Q: The target is acyl carrier protein from Burkholderia: MVDLEKRVVEFIRKKSGFSVSFMVDEITENTDLDLDLNFDDCEVEELMREYSVEFNVDMSRFDIKKYYPEDDSSFFDLINPFKKKVIHRVPDLNVRMLIASAKAGRWLYD

The starting minibinder is: SIIENLPDYVVDSGAMHIMKLARAKGIYLPKKERKILKKIVRKALIKTAKETGETDFKKLVKIFKERVLAAQ

Backbone model:
């Protein structure tokens, strides 16, 4: 039997598309869904719905906008050296969070 | 040529490097800004390939990443 951690990693690998081997050497618990695997908000929403069914995880507390906010003002402000920089901090969304939530049966990161 | 028609995943890999550097400074790039970034990265990768003669996509992205770090 494959343990839960390996099952979650394999599930993510199957959803990552053909080019994943170009993007990363391996998927680990530190792998970021956005910055390492190139998932956009729509892809993460689909992934999380499928993940919820596959691993029986209550996703009622999951909020996609926490990780993919719509505010687009920060980029242009930051590339202009004469403007006060605006930092838009966004929490990481990584494989460890999916493994931990699968073990718990509910999304842990609200 | 293959160099001037880089696959999207090669461009994406270069862009993700820039986004990781931005994220280390607490900067999130929204979808519209990422689209602009990818256009810039595509041009930079093509220029790098022409200047170096490099045709291997992994090596090309590696050279690009090294040049970005050197410019910081």
């Amino acid at each position: 039997m494959v343990d839960l951690e390996k099952r979650v990693v394999e599930f993510i690998r199957k959803k990552s598309g053909f080019s994943v081997s170009f993007m990363v050497d391996e998927i680990t618990e530190n792998t970021d869904l956005d910055l390492d695997l190139n998932f956009d908000d729509c892809e993460v929403e689909e992934l999380m719905r499928e993940y919820s069914v596959e691993f029986n995880v209550d996703m009622s507390r999951f909020d996609i906008k926490k990780y993919y906010p719509e505010d687009d003002s920060s980029f242009f402000d930051l590339i202009n050296p004469f403007k006060k920089k605006v930092i838009h901090r966004v929490p990481d969304l990584n494989v460890r969070m999916l493994i931990a939530s699968a073990k718990a049966g509910r999304w842990l990161y609200d | 040529s293959i160099i001037e028609n880089l696959p999207d995943y090669v461009v994406d890999s270069g862009a993700m490097h820039i986004m990781k550097l931005a994220r280390a400074k607490g900067i999130y790039l929204p979808k519209k800004e990422r689209k602009i970034l990818k256009k810039i990265v595509r041009k930079a990768l093509i220029k790098t390939a022409k200047e170096t003669g490099e045709t291997d996509f992994k090596k090309l992205v590696k050279i690009f990443k090294e040049r970005v770090l050197a410019a910081q």

A: All structures and outcomes here are computed predictions, not binding measurements.

Q: What happens on changing the binder's Tyr28 to Trp, Leu29 to Met and Pro30 to Lys?

A: Predicted binding is greatly reduced, so the starting design remains the reference. In this binder loop, Lys30 adds bonds to target Asp72 and Ser73, but position 28 loses target Pro69 and position 29 loses target Phe75. The lost nonpolar contact may outweigh the polar gains.

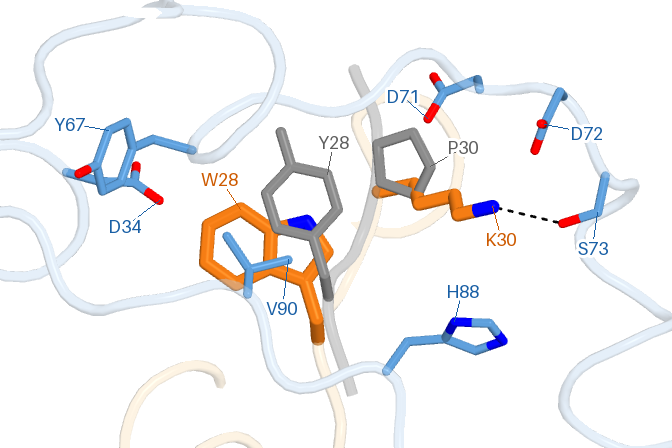
Tyr28 to Trp and Pro30 to Lys (old side chains gray, new orange), with target Asp72, Ser73 and Val90 in blue. Only one of the repeated predictions is pictured each time, with dashes for its possible hydrogen bonds; only those that persist from model to model count as bonds in the text.

Q: What about Tyr9 to Phe, Arg23 to Gln and Glu33 to Asp?

A: This candidate scores below the reference. Phe9 keeps its contacts and Asp33 gains hydrogen bonds, but binder Pro30 leaves target Asp71. In helix 1, Gln23 replaces a salt bridge to target Asp92 with a hydrogen bond, possibly a poor trade.

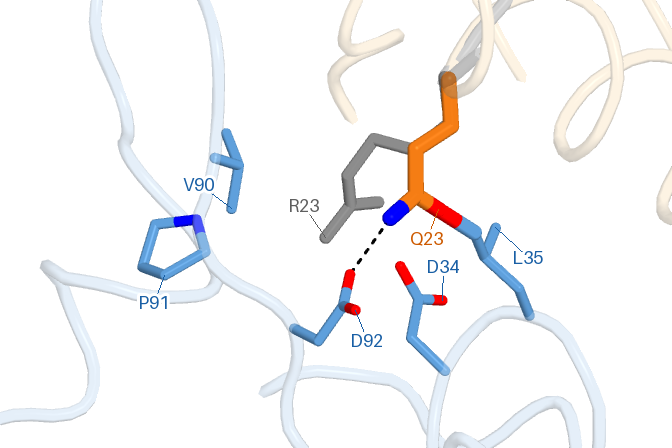
Arg23 to Gln, near target Leu35 and Asp92.

Q: And Tyr28 to Phe, Lys31 to Gly and Ile36 to Met?

A: They are computed to be highly unfavorable, and no reliable complex emerges. Glycine cannot form Lys31's salt bridge to target Asp41 and may loosen helix 2, though its effect is not isolated.

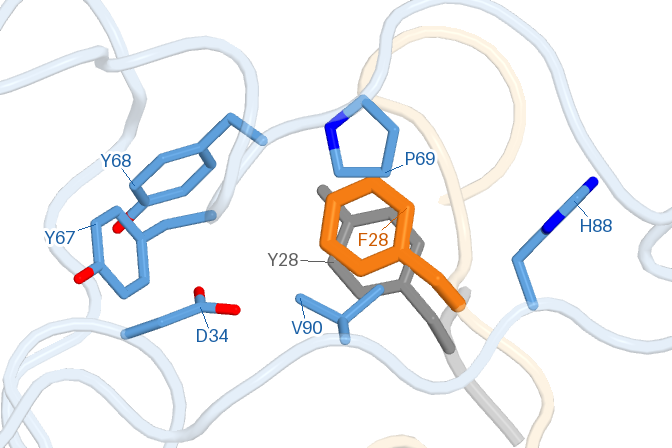
Tyr28 to Phe, beside target Pro69 and Val90.

Q: How do Gly26 to Tyr and Lys58 to Ile fare?

A: They score far below the reference, with the binder's placement uncertain. Gly26's backbone hydrogen-bonds to that of target His88, perhaps through a loop shape that tyrosine disfavors. Replacing Lys58 could also disturb helix 3's contact with target Phe22.

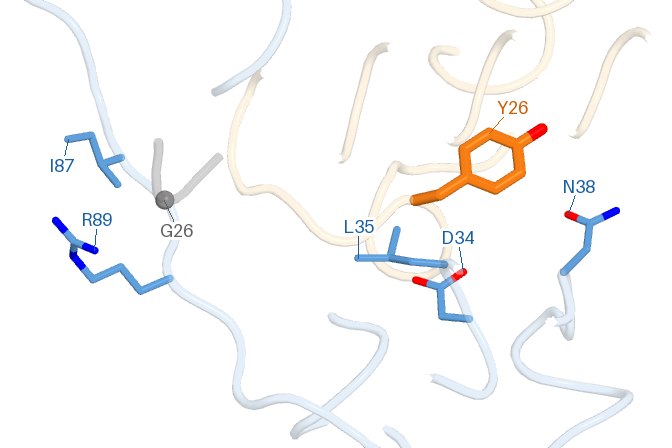
Gly26 to Tyr, overlaid on the reference pose near target Ile87 and Arg89.

Q: What do Ser13 to Val and Glu33 to Ile do?

A: Predicted binding is improved, and this candidate becomes the reference. Val13, in helix 1, reaches target Met23 as well as Phe22. In helix 2, Ile33 meets target Leu78, whereas glutamate lay against Phe75. Nonpolar side chains plausibly suit these greasy patches, though either substitution could be responsible.

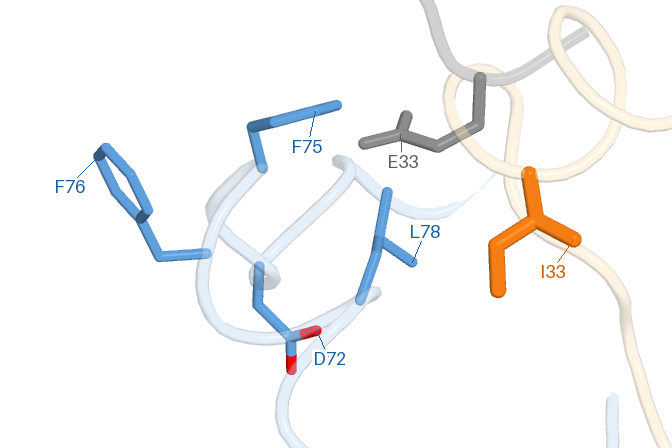
Glu33 to Ile, with target Phe75 and Leu78.

Q: From there, what about Arg23 to Glu and Phe57 to Trp?

A: The pair is predicted to impair binding severely, leaving no trustworthy arrangement. Glutamate would probably repel target Asp92, the arginine's partner, and tryptophan might crowd target Phe22.

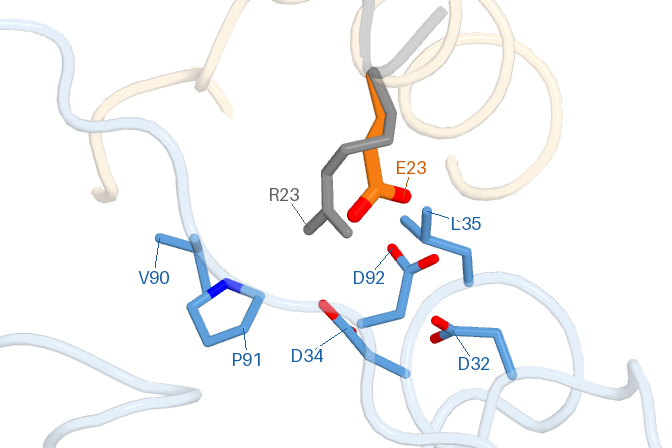
Arg23 to Glu, overlaid on the reference pose near target Asp34 and Asp92.

Q: And Val13 to Lys, Tyr28 to Phe and Lys58 to Arg?

A: Predicted binding is reduced. Lys13 and Arg58 add hydrogen bonds to the target's backbone, but Phe28 loses target His88, binder Val61 leaves target Phe22, and binder Lys20 fits less closely against target Asp36. The added bonds apparently do not compensate.

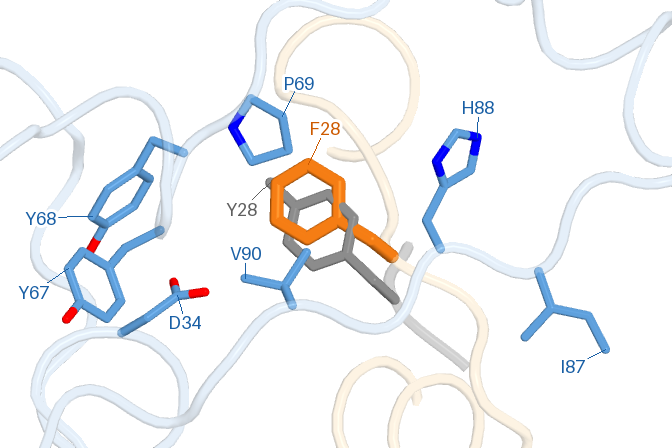
Tyr28 to Phe, among target Pro69, His88 and Val90.

Q: What comes of Lys25 to Thr, Tyr28 to Phe and Lys32 to Glu?

A: This candidate scores far below the reference. Thr25 only grazes target Ile87, and Phe28 exchanges target His88 for Tyr68. Glu32 loses the lysine's hold on target Asp71, plausibly because like charges repel.

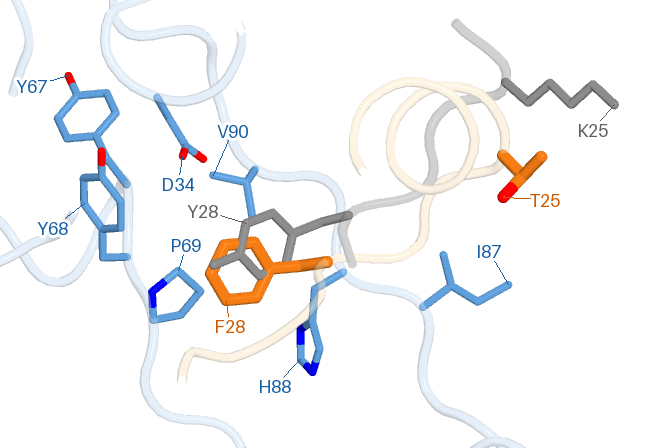
Tyr28 to Phe and Lys25 to Thr, with target Tyr68, Ile87 and His88.

Q: How about Val13 to Tyr, Met16 to Asn and Tyr28 to Thr?

A: They are predicted to diminish binding sharply. Binder positions 10, 13 and 61 all lose target Phe22, suggesting that tyrosine is too bulky there. Asn16 hydrogen-bonds to target Asn38 but gives up Met23, and the small Thr28 retains only target Val90.

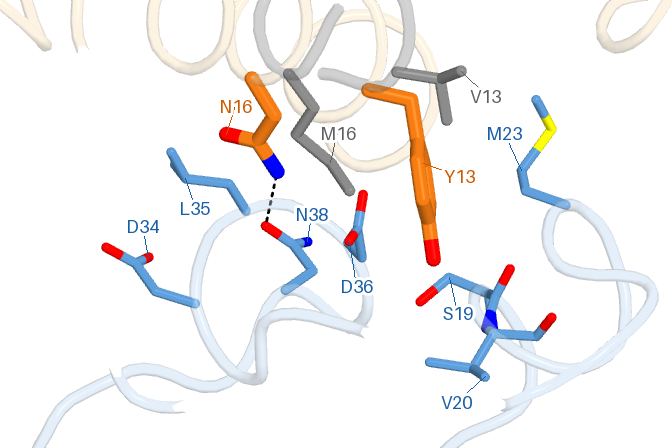
Met16 to Asn and Val13 to Tyr, near target Met23 and Asn38.

Q: And Arg34 to Tyr with Phe57 to Tyr?

A: Predicted binding is greatly reduced, with no dependable docking. Tyr34 lacks the charge that pairs the binder's helix 2 with target Asp34, a possible cause. Tyr57 adds a hydroxyl to a ring that sits against target Phe22 in the reference.

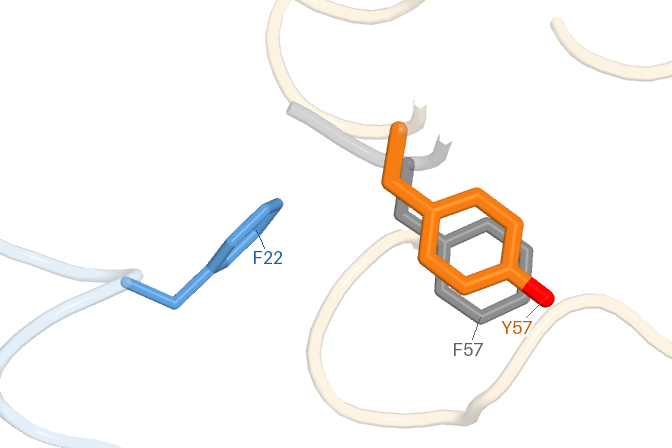
Phe57 to Tyr, beside target Phe22.

Q: What follows from Met16 to Val, Ile33 to Tyr and Val61 to Ile?

A: The set is computed to be strongly unfavorable. Tyr33 keeps target Leu78 and adds Phe75, while Ile61 stays on target Phe22. The shorter Val16 touches target Leu35 but no longer reaches Met23 or Asp36, which may explain the drop.

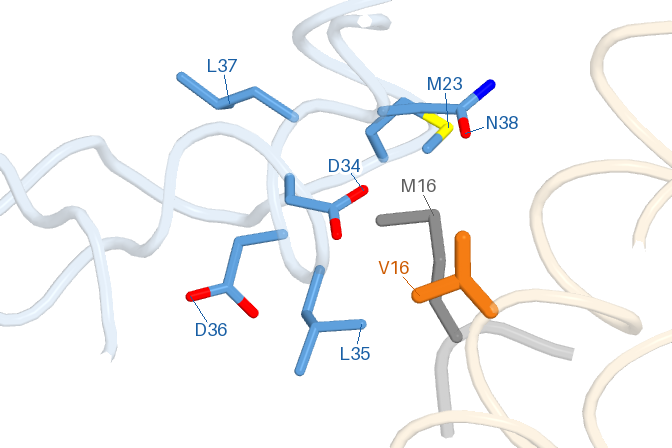
Met16 to Val, with target Met23, Leu35 and Asn38.

Q: What about Met16 to His and Lys31 to Arg?

A: They score far below the reference, and the complex is too uncertain to show contacts. Arginine preserves the charge facing target Asp41, so a polar, rigid histidine beside target Met23 seems the likelier problem.

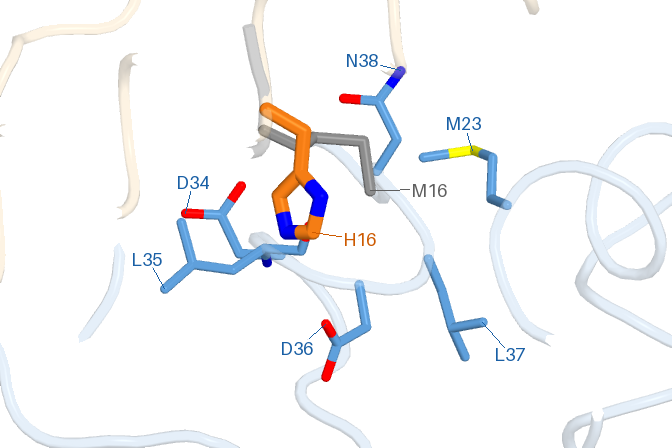
Met16 to His, near target Met23 and Asn38.

Q: And Tyr9 to Gln, Lys32 to Arg and Ile33 to Val?

A: These are predicted to impair binding. Gln9 merely brushes target Ser19 and Phe22, so helix 1 may miss the broad aromatic ring. Arg32 shifts from target Asp71 to Ser73, while Val33 retains target Leu78.

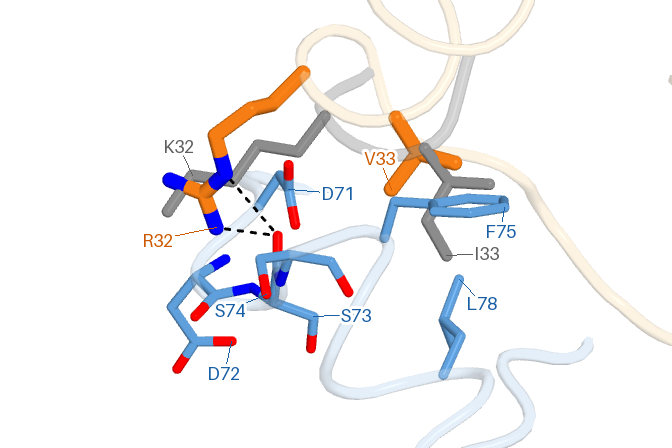
Lys32 to Arg and Ile33 to Val, with target Asp71, Ser73 and Leu78.

Q: How do Lys31 to Arg, Ile33 to Arg and Arg34 to Lys compare?

A: The candidate scores below the reference. Arg31 forms salt bridges with target Asp40 and Asp41, and Lys34 still pairs with target Asp34. Arg33 trades nonpolar contact with target Leu78 for a hydrogen bond to Ser73, possibly the costly change.

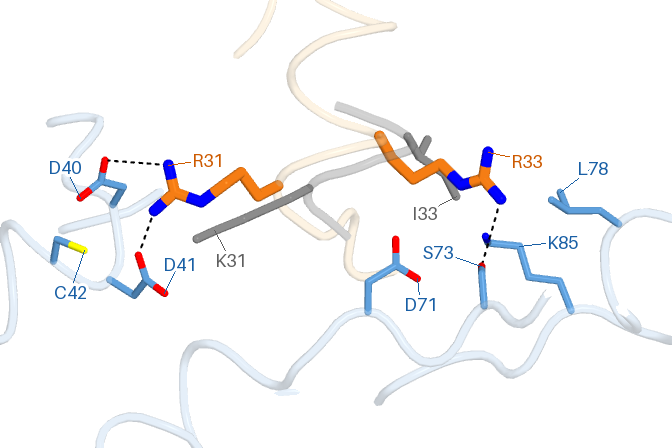
Ile33 to Arg and Lys31 to Arg, with target Asp40, Asp41, Ser73 and Leu78.

Q: What of Lys20 to Asn and Lys58 to Met?

A: Predicted binding is steeply reduced, and the binder finds no convincing position. Short, neutral asparagine cannot reproduce helix 1's salt bridge to target Asp36, though the substitution beside target Phe22 may contribute too.

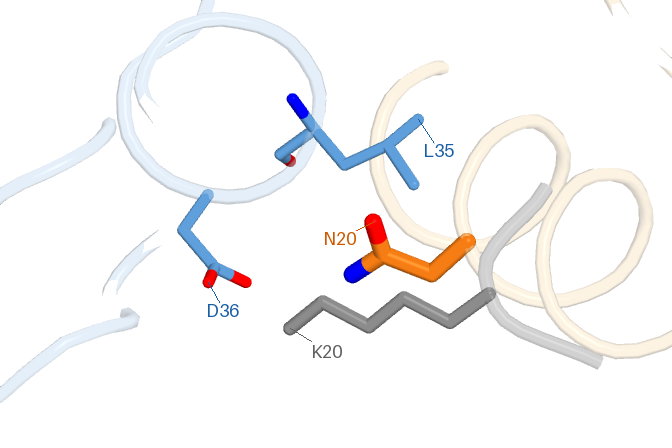
Lys20 to Asn, beside target Leu35 and Asp36.

Q: And Pro30 to His with Arg34 to Asn?

A: That is computed to be very unfavorable, with the interface unresolved. The binder gives up both the proline resting on target Asp71 and the charge facing target Asp34, so a floppier loop or a missing salt bridge could be responsible.

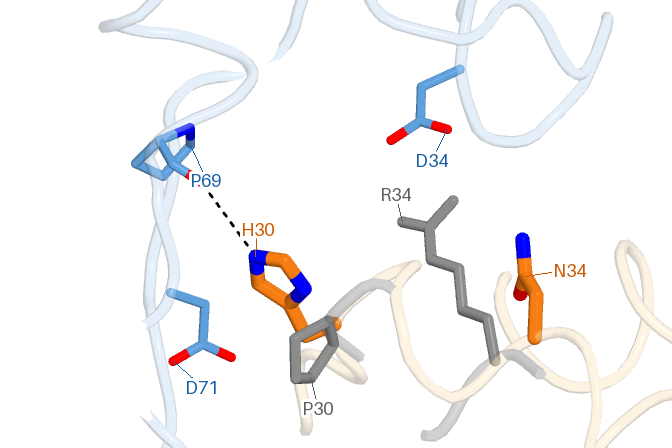
Pro30 to His and Arg34 to Asn, near target Asp34 and Asp71.

Q: What about Val13 to Ala, Met16 to Leu and Phe57 to Tyr?

A: Together they are predicted to boost binding, and all are carried forward. Ala13 keeps target Phe22 and Met23, and Tyr57 stays on Phe22. Leu16 retains target Met23 and Asn38 while exchanging Asp36 for Leu35, perhaps a better nonpolar match, though no substitution is isolated. Tyr57's presence here suggests that the earlier drop owes more to its companion, Arg34 to Tyr.

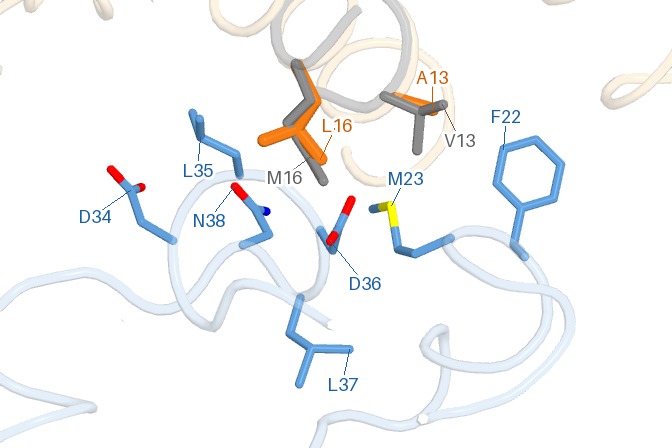
Met16 to Leu and Val13 to Ala, with target Phe22, Met23 and Leu35.

Q: Which design is best overall?

A: That last candidate, which scores far above the start and carries Ser13 to Ala, Met16 to Leu, Glu33 to Ile and Phe57 to Tyr: SIIENLPDYVVDAGALHIMKLARAKGIYLPKKIRKILKKIVRKALIKTAKETGETDYKKLVKIFKERVLAAQ

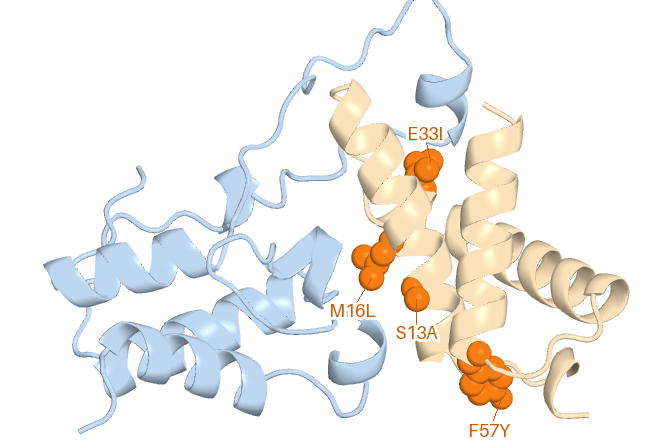
The final complex, with the target pale blue, the binder pale orange and the changed side chains as orange spheres.

Q: What does this target want from a binder?

A: The predictions favor nonpolar contact bordered by positive charge, although each preference is inferred from grouped substitutions. Binder Tyr9, Val10, Ala13, Tyr57, Lys58 and Val61 gather around target Phe22. A small nonpolar side chain suits position 13, leucine at 16 spans target Met23 and Leu35, and isoleucine at 33 meets target Leu78.

Binder Lys20, Arg23, Lys31 and Arg34 pair with target Asp36, Asp92, Asp41 and Asp34, respectively, and the favored binder loop keeps Gly26, Tyr28 and Pro30. The predictions argue against removing or reversing those positive charges, placing bulk at 13, making 16 short or polar, and trading nonpolar contact for extra hydrogen bonds.